# Side-chain swaps in a nanobody against a LytTR-type protein

The site on this HTH LytTR-type domain-containing protein posed a problem of mixed chemistry. Its strands, loops and helix placed nonpolar side chains among charges and amides, so a binder had to cover greasy surface without stranding polar groups away from water or a partner.

Target sequence: MESINLENNLKLSFEKLPHTIRLIISKTDEEWVCKKETLKKLFEFVNIDQAHVFRGRLQLIKIDDRITIQIKNENISTISAKTFKEVLNKLK

Starting nanobody (VHH): QWQLVESGGGLVQAGGSLRLSCTASGFTIKDEVTAWYRQTAGNEREWVAFINQYGAPEYAKSVKGRFTISRDNAKNTVYLQMNSLKPEDTAVYYCATTRPEGGYLSKFHWGQGTPVTVSS

Here is the predicted structure of the unmutated complex.
Amino acid sequence: MESINLENNLKLSFEKLPHTIRLIISKTDEEWVCKKETLKKLFEFVNIDQAHVFRGRLQLIKIDDRITIQIKNENISTISAKTFKEVLNKLK
Amino acid sequence: QWQLVESGGGLVQAGGSLRLSCTASGFTIKDEVTAWYRQTAGNEREWVAFINQYGAPEYAKSVKGRFTISRDNAKNTVYLQMNSLKPEDTAVYYCATTRPEGGYLSKFHWGQGTPVTVSS
Repeated sequence: MESINLENNLKLSFEKLPHTIRLIISKTDEEWVCKKETLKKLFEFVNIDQAHVFRGRLQLIKIDDRITIQIKNENISTISAKTFKEVLNKLK
Repeated sequence: QWQLVESGGGLVQAGGSLRLSCTASGFTIKDEVTAWYRQTAGNEREWVAFINQYGAPEYAKSVKGRFTISRDNAKNTVYLQMNSLKPEDTAVYYCATTRPEGGYLSKFHWGQGTPVTVSS
């Protein structure tokens, strides 16, 4: 399982499943939210200049080189698209 | 029929304020992520701010503390309140929203733009 440390003891984790990747936001090992998506669509998302993936409670919003991670009405963190893509490459 | 219309641009002196509006028709704007961009002559469009479906805003560093993005769901409109304007804020301002195209990935689609001129 790959992960990216976020601000405020939050973590974005990537669990590889047979056909999808499970993205998990957790704080101090307590899972807050997760969403599943195919690796193909996650690569598509990271390579588009301005894009939005996941429309429910968890949202990822890409503006150029930045990906903002939001849960409902809260901004959780912003990570670089480079960091996100490096993790996706490890999950191939 | 899906449409975005920007308004509220104009000429203002430095230190002044303007409020831009982005009104949607053919869809419910609160169901989408709405962003403002701006463009000066000869340059690429620059992101300014966005607001998500739950009302969570985010701002570019250059405008944080001076600009406020908000949404009025009853009017199907997103606003950009621009305070303490500087000549550097002179640009054509564009509203953009994500469009539901079936699936989890959405791209931003643009309005026509509204020009803002800040004189010194």

All structures and changes in binding came from prediction, not from measurement. Residues were numbered sequentially along each chain, not by an antibody scheme. Each design was built on, and compared with, the best one so far, called the reference.

## Design 1: Y54F, A56L, F108W

The predicted effect of Y54F, A56L and F108W on binding, judged against the starting nanobody, was neutral. In CDR2, Phe54 kept target Lys72 but let go of Asn73, while Leu56 lay against target Gln70, Glu74 and Asn75. Trp108 in CDR3 covered the same residues as phenylalanine. The new packing may have offset losses elsewhere, including the salt bridge from binder Glu58 to target Arg66. None of the swaps was kept.

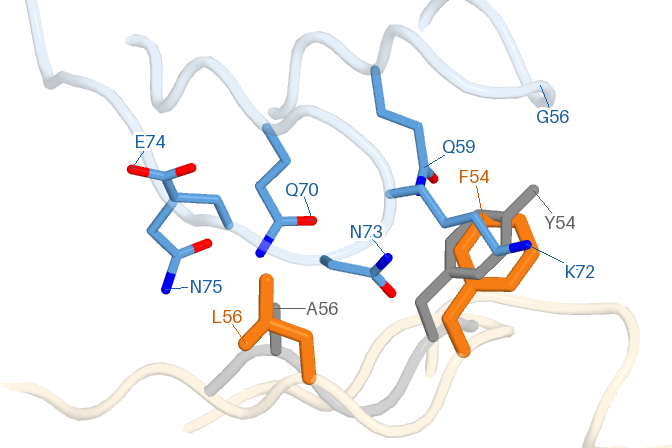
A56L and Y54F near target Gln70, Lys72, Asn73, Glu74 and Asn75, with old side chains gray, new ones orange and target residues blue. Only one of the repeated predictions is pictured each time, with dashes for its possible hydrogen bonds; a bond that most other predictions lack is treated as absent in the text.

## Design 2: T34V, E58L, Y104W

With T34V, E58L and Y104W, the binder was expected to bind more tightly. Tyr104 in CDR3 had made a backbone hydrogen bond with target Phe54, whereas Trp104 spread over target Glu37, Lys41, Phe45 and Val53 and hydrogen-bonded to Glu44. Leu58 in CDR2 traded polar links to target Arg66 and Asn75 for contact with Thr68. Position 34 in CDR1 had no lasting contact either way. The broad indole ring was a plausible source of the gain, though this design alone could not show that. All three swaps entered the reference.

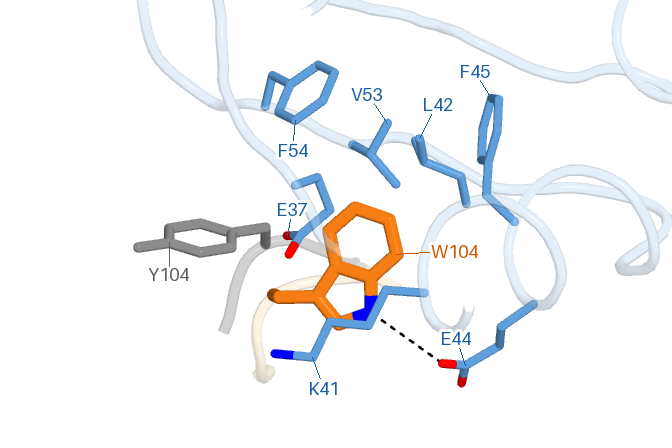
Y104W among target Glu37, Lys41, Glu44, Phe45, Val53 and Phe54.

## Design 3: A56S

Incorporating A56S was predicted not to alter affinity. Ala56 had rested against target Asn73, and serine hydrogen-bonded to that residue's backbone instead. Binder Asn52 meanwhile lost its bond to the backbone of target Lys72, so one polar link may simply have replaced another. Alanine stayed.

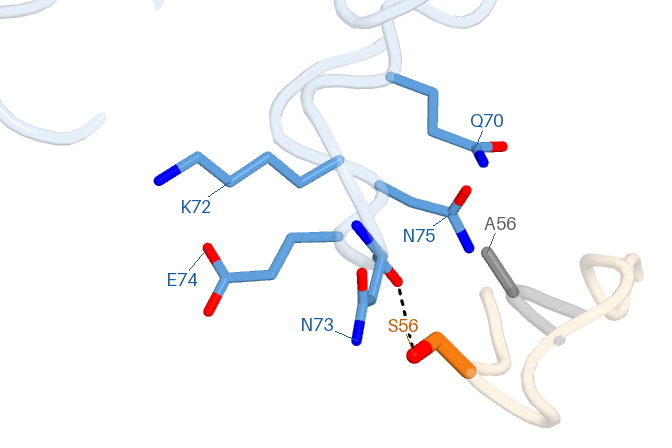
A56S beside target Gln70 and Lys72 through Asn75.

## Design 4: Q53G

Predicted affinity for the Q53G variant stayed about the same. Gln53 in CDR2 had hydrogen-bonded to target Gln59 and the backbone of Arg55. Glycine made neither bond, but binder Tyr54 gained contact with target Gln59, perhaps in compensation. Exposed hydrogen bonds often add little, because water competes for them. The reference was unchanged.

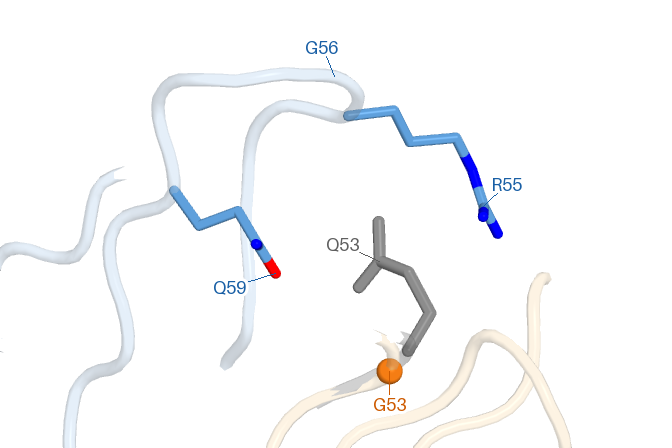
Q53G near target Arg55, Gly56 and Gln59.

## Design 5: F108Y

After F108Y, the binder showed a loss in computed affinity relative to the reference. Phe108 had only grazed target Ala51. Tyrosine held no lasting contact, and binder Leu105 came away from target Val53. The added hydroxyl may have unsettled CDR3 packing, and the swap was dropped.

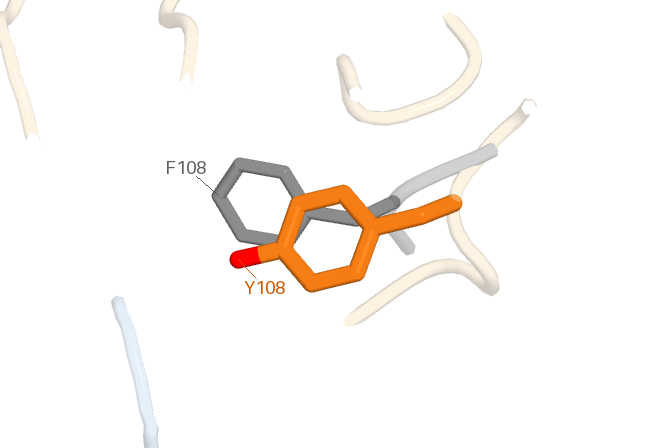
F108Y with the old binder overlaid on the new pose and no target residue near enough to draw.

## Design 6: N52R

The predicted effect of N52R on binding was a large reduction. Asn52 in CDR2 had hydrogen-bonded to target Gln70 and the backbone of Lys72. The arginine variant could not be placed reliably, so its contacts offered no explanation, although a long cation might fit poorly where a short amide had sat. Asparagine was retained.

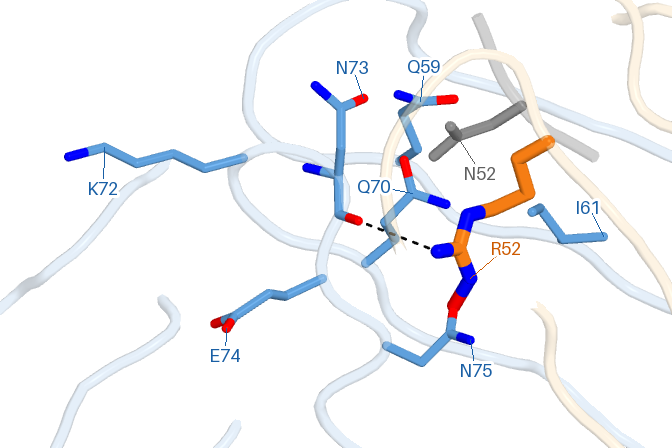
N52R with target Gln59, Ile61, Gln70 and Lys72 through Asn75.

## Design 7: R99L

With R99L, the binder was expected to bind about as tightly. Arg99 in CDR3 had merely brushed target Arg55, and leucine found no regular partner, which suggested a peripheral position. The swap was not carried forward.

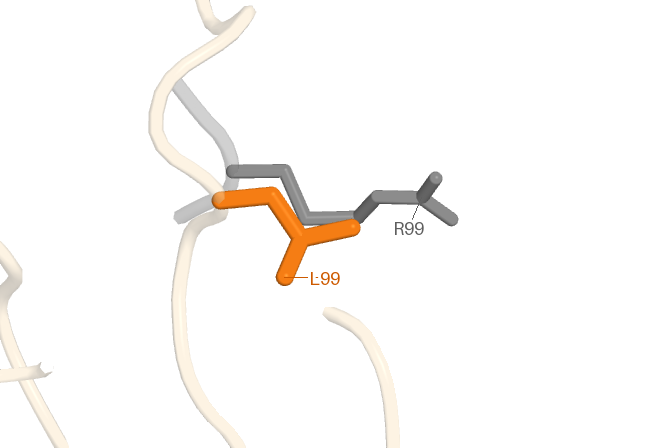
R99L, with no target residue close enough to show.

## Design 8: N52E

Incorporating N52E reduced predicted affinity. Glu52 still bonded to target Gln70 and added Gln59, but lost the backbone of Lys72. Its CDR2 neighbors Gln53, Tyr54 and Ala56 each lost a contact, while binder Thr98 gained a hydrogen bond to target His52. As with arginine, a longer, charged side chain seemed to suit this spot poorly, and Asn52 stayed.

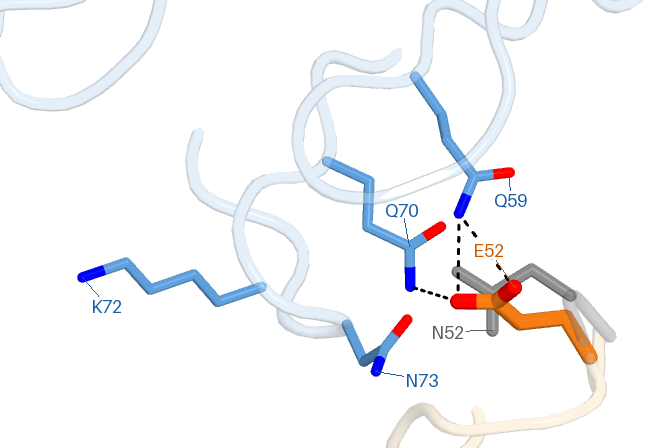
N52E near target Gln59, Gln70, Lys72 and Asn73.

## Design 9: D31K

Predicted affinity for the D31K variant was essentially unchanged. This CDR1 residue bonded to target Arg55 through its backbone, which probably explained why reversing the charge was tolerated. The pose shifted, however: binder Trp47, Phe50 and Asn52 gained packing, while Trp104 lost target Glu37, Lys41 and Phe45. The reference kept Asp31.

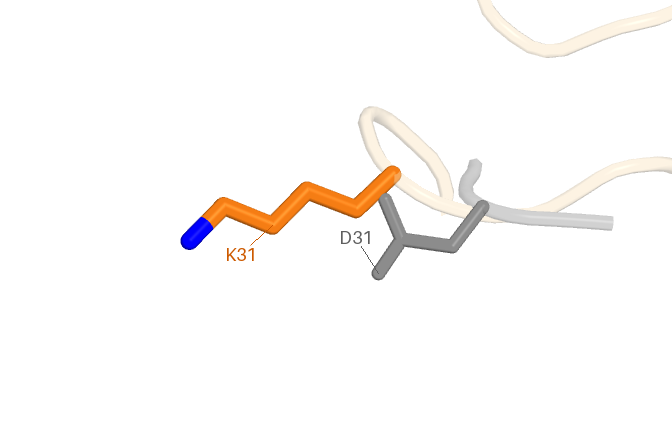
D31K, with no target residue within drawing distance.

## Design 10: L58E

After L58E, the binder showed a gain in modelled affinity over the reference. Restoring the starting glutamate exchanged contact with target Thr68 for packing and a hydrogen bond with Asn75. In the binder's framework, Tyr37 gained target Asp64 and Trp47 gained Arg66, although other CDR2 contacts with the Lys72 to Asn75 stretch lapsed. This polar patch apparently preferred a carboxylate, implying that design 2 had improved despite E58L. This design became the reference.

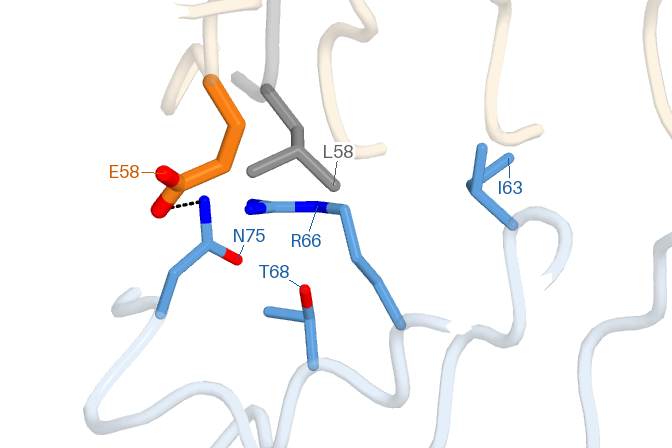
L58E beside target Ile63, Arg66, Thr68 and Asn75.

## Design 11: Y54E, E58Y, K107W

The computed effect of Y54E, E58Y and K107W on binding was a large reduction. Tyr54 had covered target Gln70, Lys72 and Asn73, whereas glutamate engaged only Asn73. Tyr58 touched target Asn75 without the former hydrogen bond, and Trp107 in CDR3 met target Ile48 as lysine had. Binder Gln53 gained contacts, but Asp31, Val33 and Tyr37 lost some. No single swap could be blamed, and all were discarded.

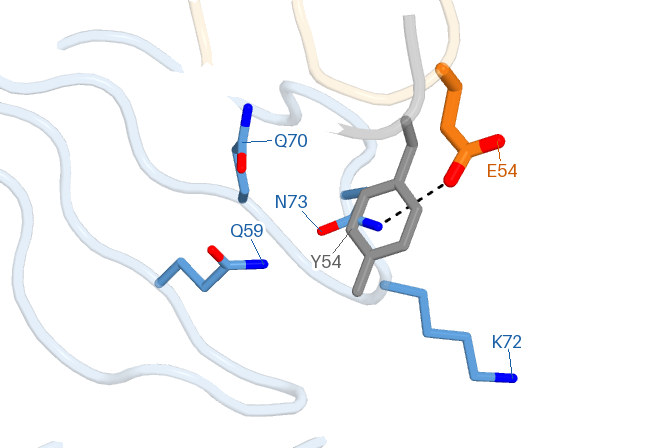
Y54E near target Gln59, Gln70, Lys72 and Asn73.

## Design 12: Q53G

With Q53G, now made alongside Glu58, the binder was expected to bind more tightly. The contacts did not explain this: the hydrogen bond to target Gln59 vanished, as did those from binder Asp31 to target Arg55 and from binder Asn52 to target Gln70. Glycine may have let CDR2 relax in a way that paid off only with Glu58, since the same swap had been neutral with Leu58. Gly53 joined the reference.

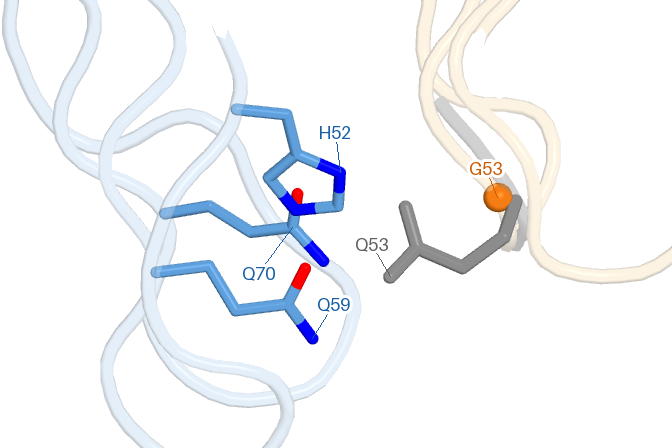
Q53G with target His52, Gln59 and Gln70.

## Design 13: S106V

Incorporating S106V sharply reduced predicted affinity. Both residues at this CDR3 position paired backbone to backbone with His52 on a target strand, but only serine also hydrogen-bonded to target Arg55. Putting a branched hydrocarbon in place of a small hydroxyl beside that charge was the likely cost. Serine stayed.

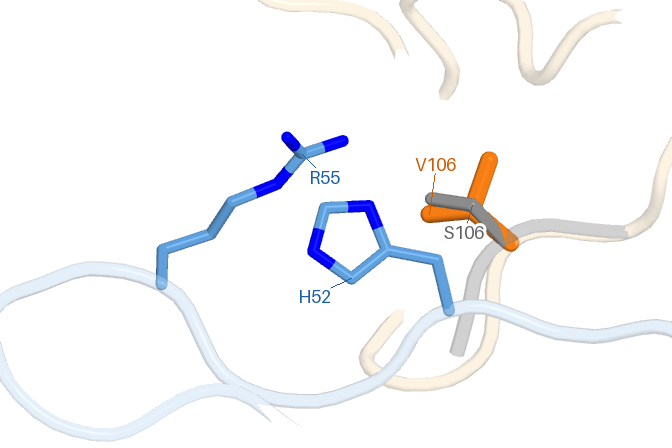
S106V beside target His52 and Arg55.

## Design 14: W104V

Predicted affinity for the W104V variant went down steeply. Valine still touched target Glu37, Val53 and Phe54, and added a backbone bond to Phe54, but no longer reached Lys41 and Phe45 on the helix. Binder Tyr37 also lost target Asp64, and binder Asn52 changed partners. This single swap supported the idea that tryptophan's reach mattered, and Trp104 was retained.

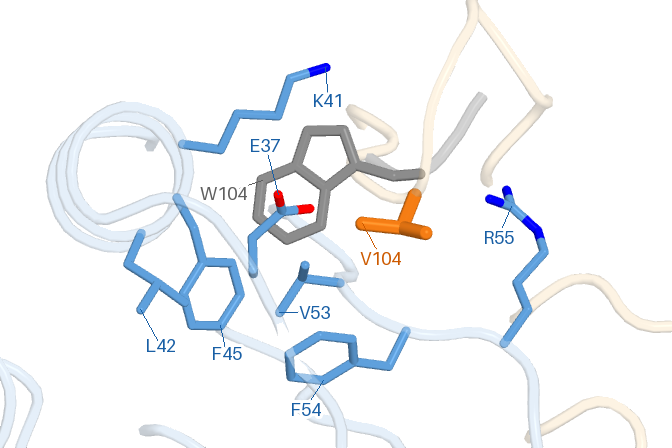
W104V among target Glu37, Lys41, Phe45, Val53 and Phe54.

## Design 15: E58L, W104Y, K107R

After E58L, W104Y and K107R, the binder showed a large loss in predicted affinity. Like valine, Tyr104 bonded to the backbone of target Phe54 and missed the helix, and it lost Glu37 too. Leu58 gave up target Asn75 for Thr68, while Arg107 leaned on target Ile48. Earlier single swaps pointed to positions 58 and 104, though their shares could not be separated here. The reference stood.

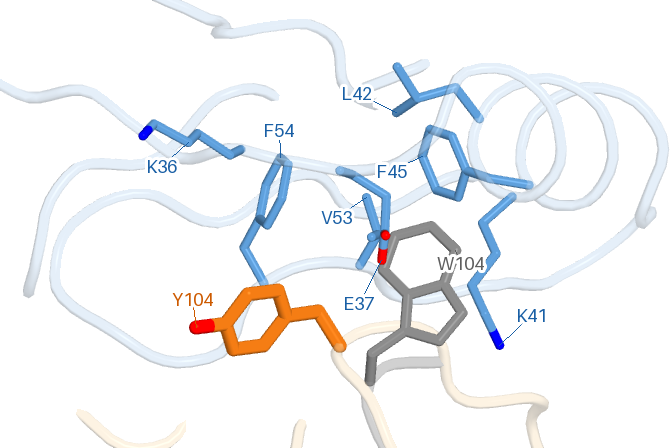
W104Y with target Glu37, Lys41, Phe45, Val53 and Phe54.

## Design 16: Y54L

The modelled effect of Y54L on binding was a large reduction. Tyrosine had lain against Lys72 and Asn73 in a target loop, whereas leucine met Asn73 and Glu74. Binder Val33, Phe50 and Asn52 all lost packing, which a regained salt bridge from Glu58 to target Arg66 evidently did not repay. A flat ring may fit along the lysine better than a branched chain. Tyr54 stayed.

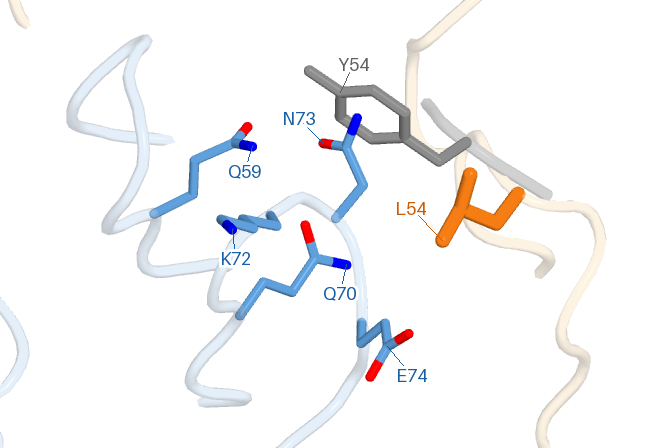
Y54L near target Gln59, Gln70, Lys72, Asn73 and Glu74.

## Design 17: Y54T

With Y54T, the binder was expected to bind far less tightly. Threonine kept only target Asn73, and binder Ala56 and Glu58 each lost a contact with target Asn75. Like glutamate and leucine, it missed target Lys72, suggesting that a hydroxyl could not stand in for the ring. The swap was dropped.

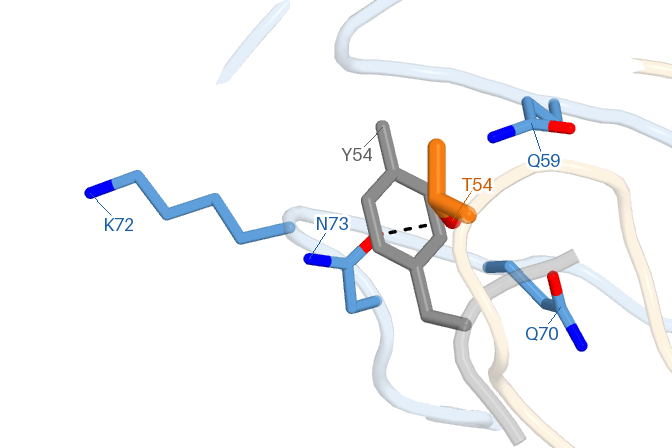
Y54T beside target Gln59, Gln70, Lys72 and Asn73.

## Design 18: A56G

Incorporating A56G was predicted to reduce affinity. The backbone hydrogen bond from Ala56 to target Asn75 gave way to a glancing touch, and binder Tyr54 slipped off target Lys72. Serine had been tolerated here, as had leucine among other swaps, so glycine's flexibility may have loosened this part of CDR2. Alanine was retained.

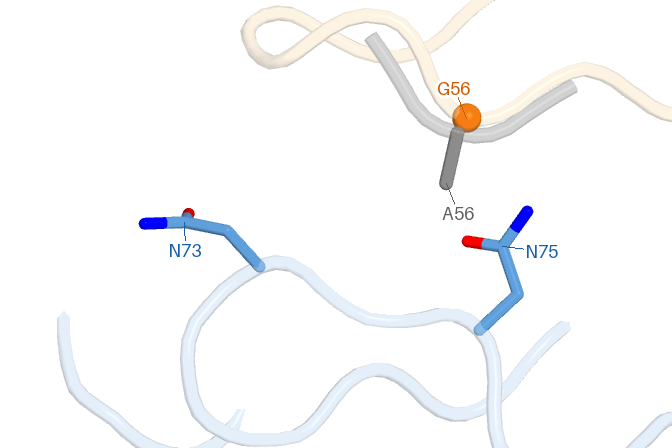
A56G near target Asn73 and Asn75.

## Design 19: I29F

Predicted affinity for the I29F variant went down. Neither residue at this CDR1 position touched the target consistently, so the contacts gave no reason, though the larger ring may have disturbed the loop's own packing. The swap was not kept.

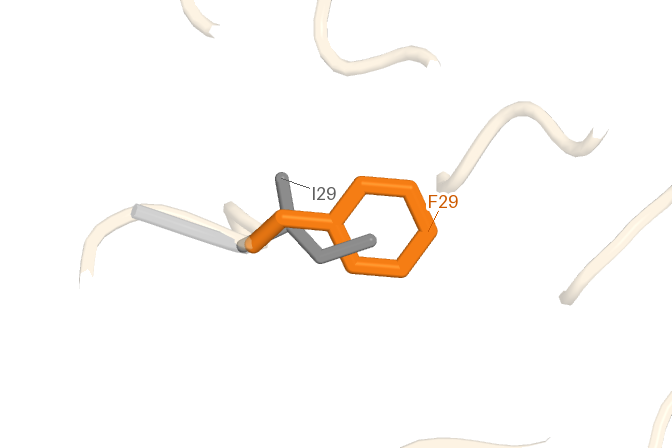
I29F, with no target residue near enough to appear.

## The best design

Design 12 was the best overall, differing from the start by T34V, Q53G and Y104W. It was predicted to bind far better than the starting nanobody, and its interface was modelled with confidence.

Final sequence: QWQLVESGGGLVQAGGSLRLSCTASGFTIKDEVVAWYRQTAGNEREWVAFINGYGAPEYAKSVKGRFTISRDNAKNTVYLQMNSLKPEDTAVYYCATTRPEGGWLSKFHWGQGTPVTVSS

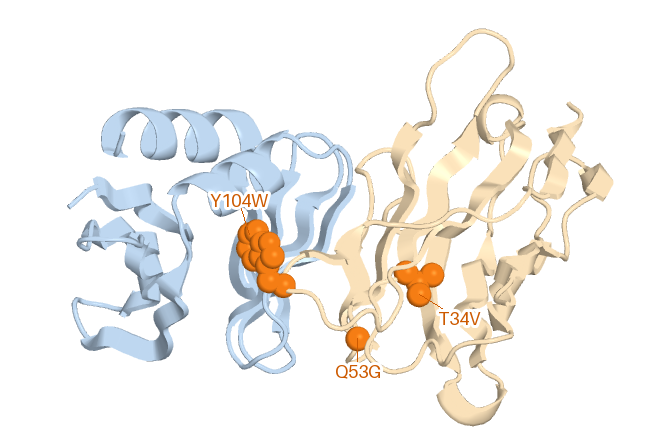
The final complex, with the target pale blue, the binder pale orange and side chains that differ from the start as orange spheres.

## What this target wanted from a binder

In CDR3, the predictions favored tryptophan at 104, spanning from target Val53 and Phe54 to the helix at Lys41 and Phe45, and serine at 106, bonding to target His52 and Arg55. In CDR2, they favored a short neutral amide at 52, an aromatic ring at 54 against target Lys72, glutamate at 58 by target Asn75 and, with that glutamate present, glycine at 53.

Other binder contacts were never varied. Glu32 formed a salt bridge with target Arg55, Tyr37 bonded to target Gln50 and Asp64, and Val33, Trp47, Phe50 and Leu105 covered nonpolar surface that included target Phe45, Ile61 and Ile63.

The predictions disfavored smaller residues at binder position 104, valine at 106, long charged side chains at 52 and nonaromatic ones at 54. They also weighed against glycine at 56, leucine at 58, tyrosine at 108 and phenylalanine at 29.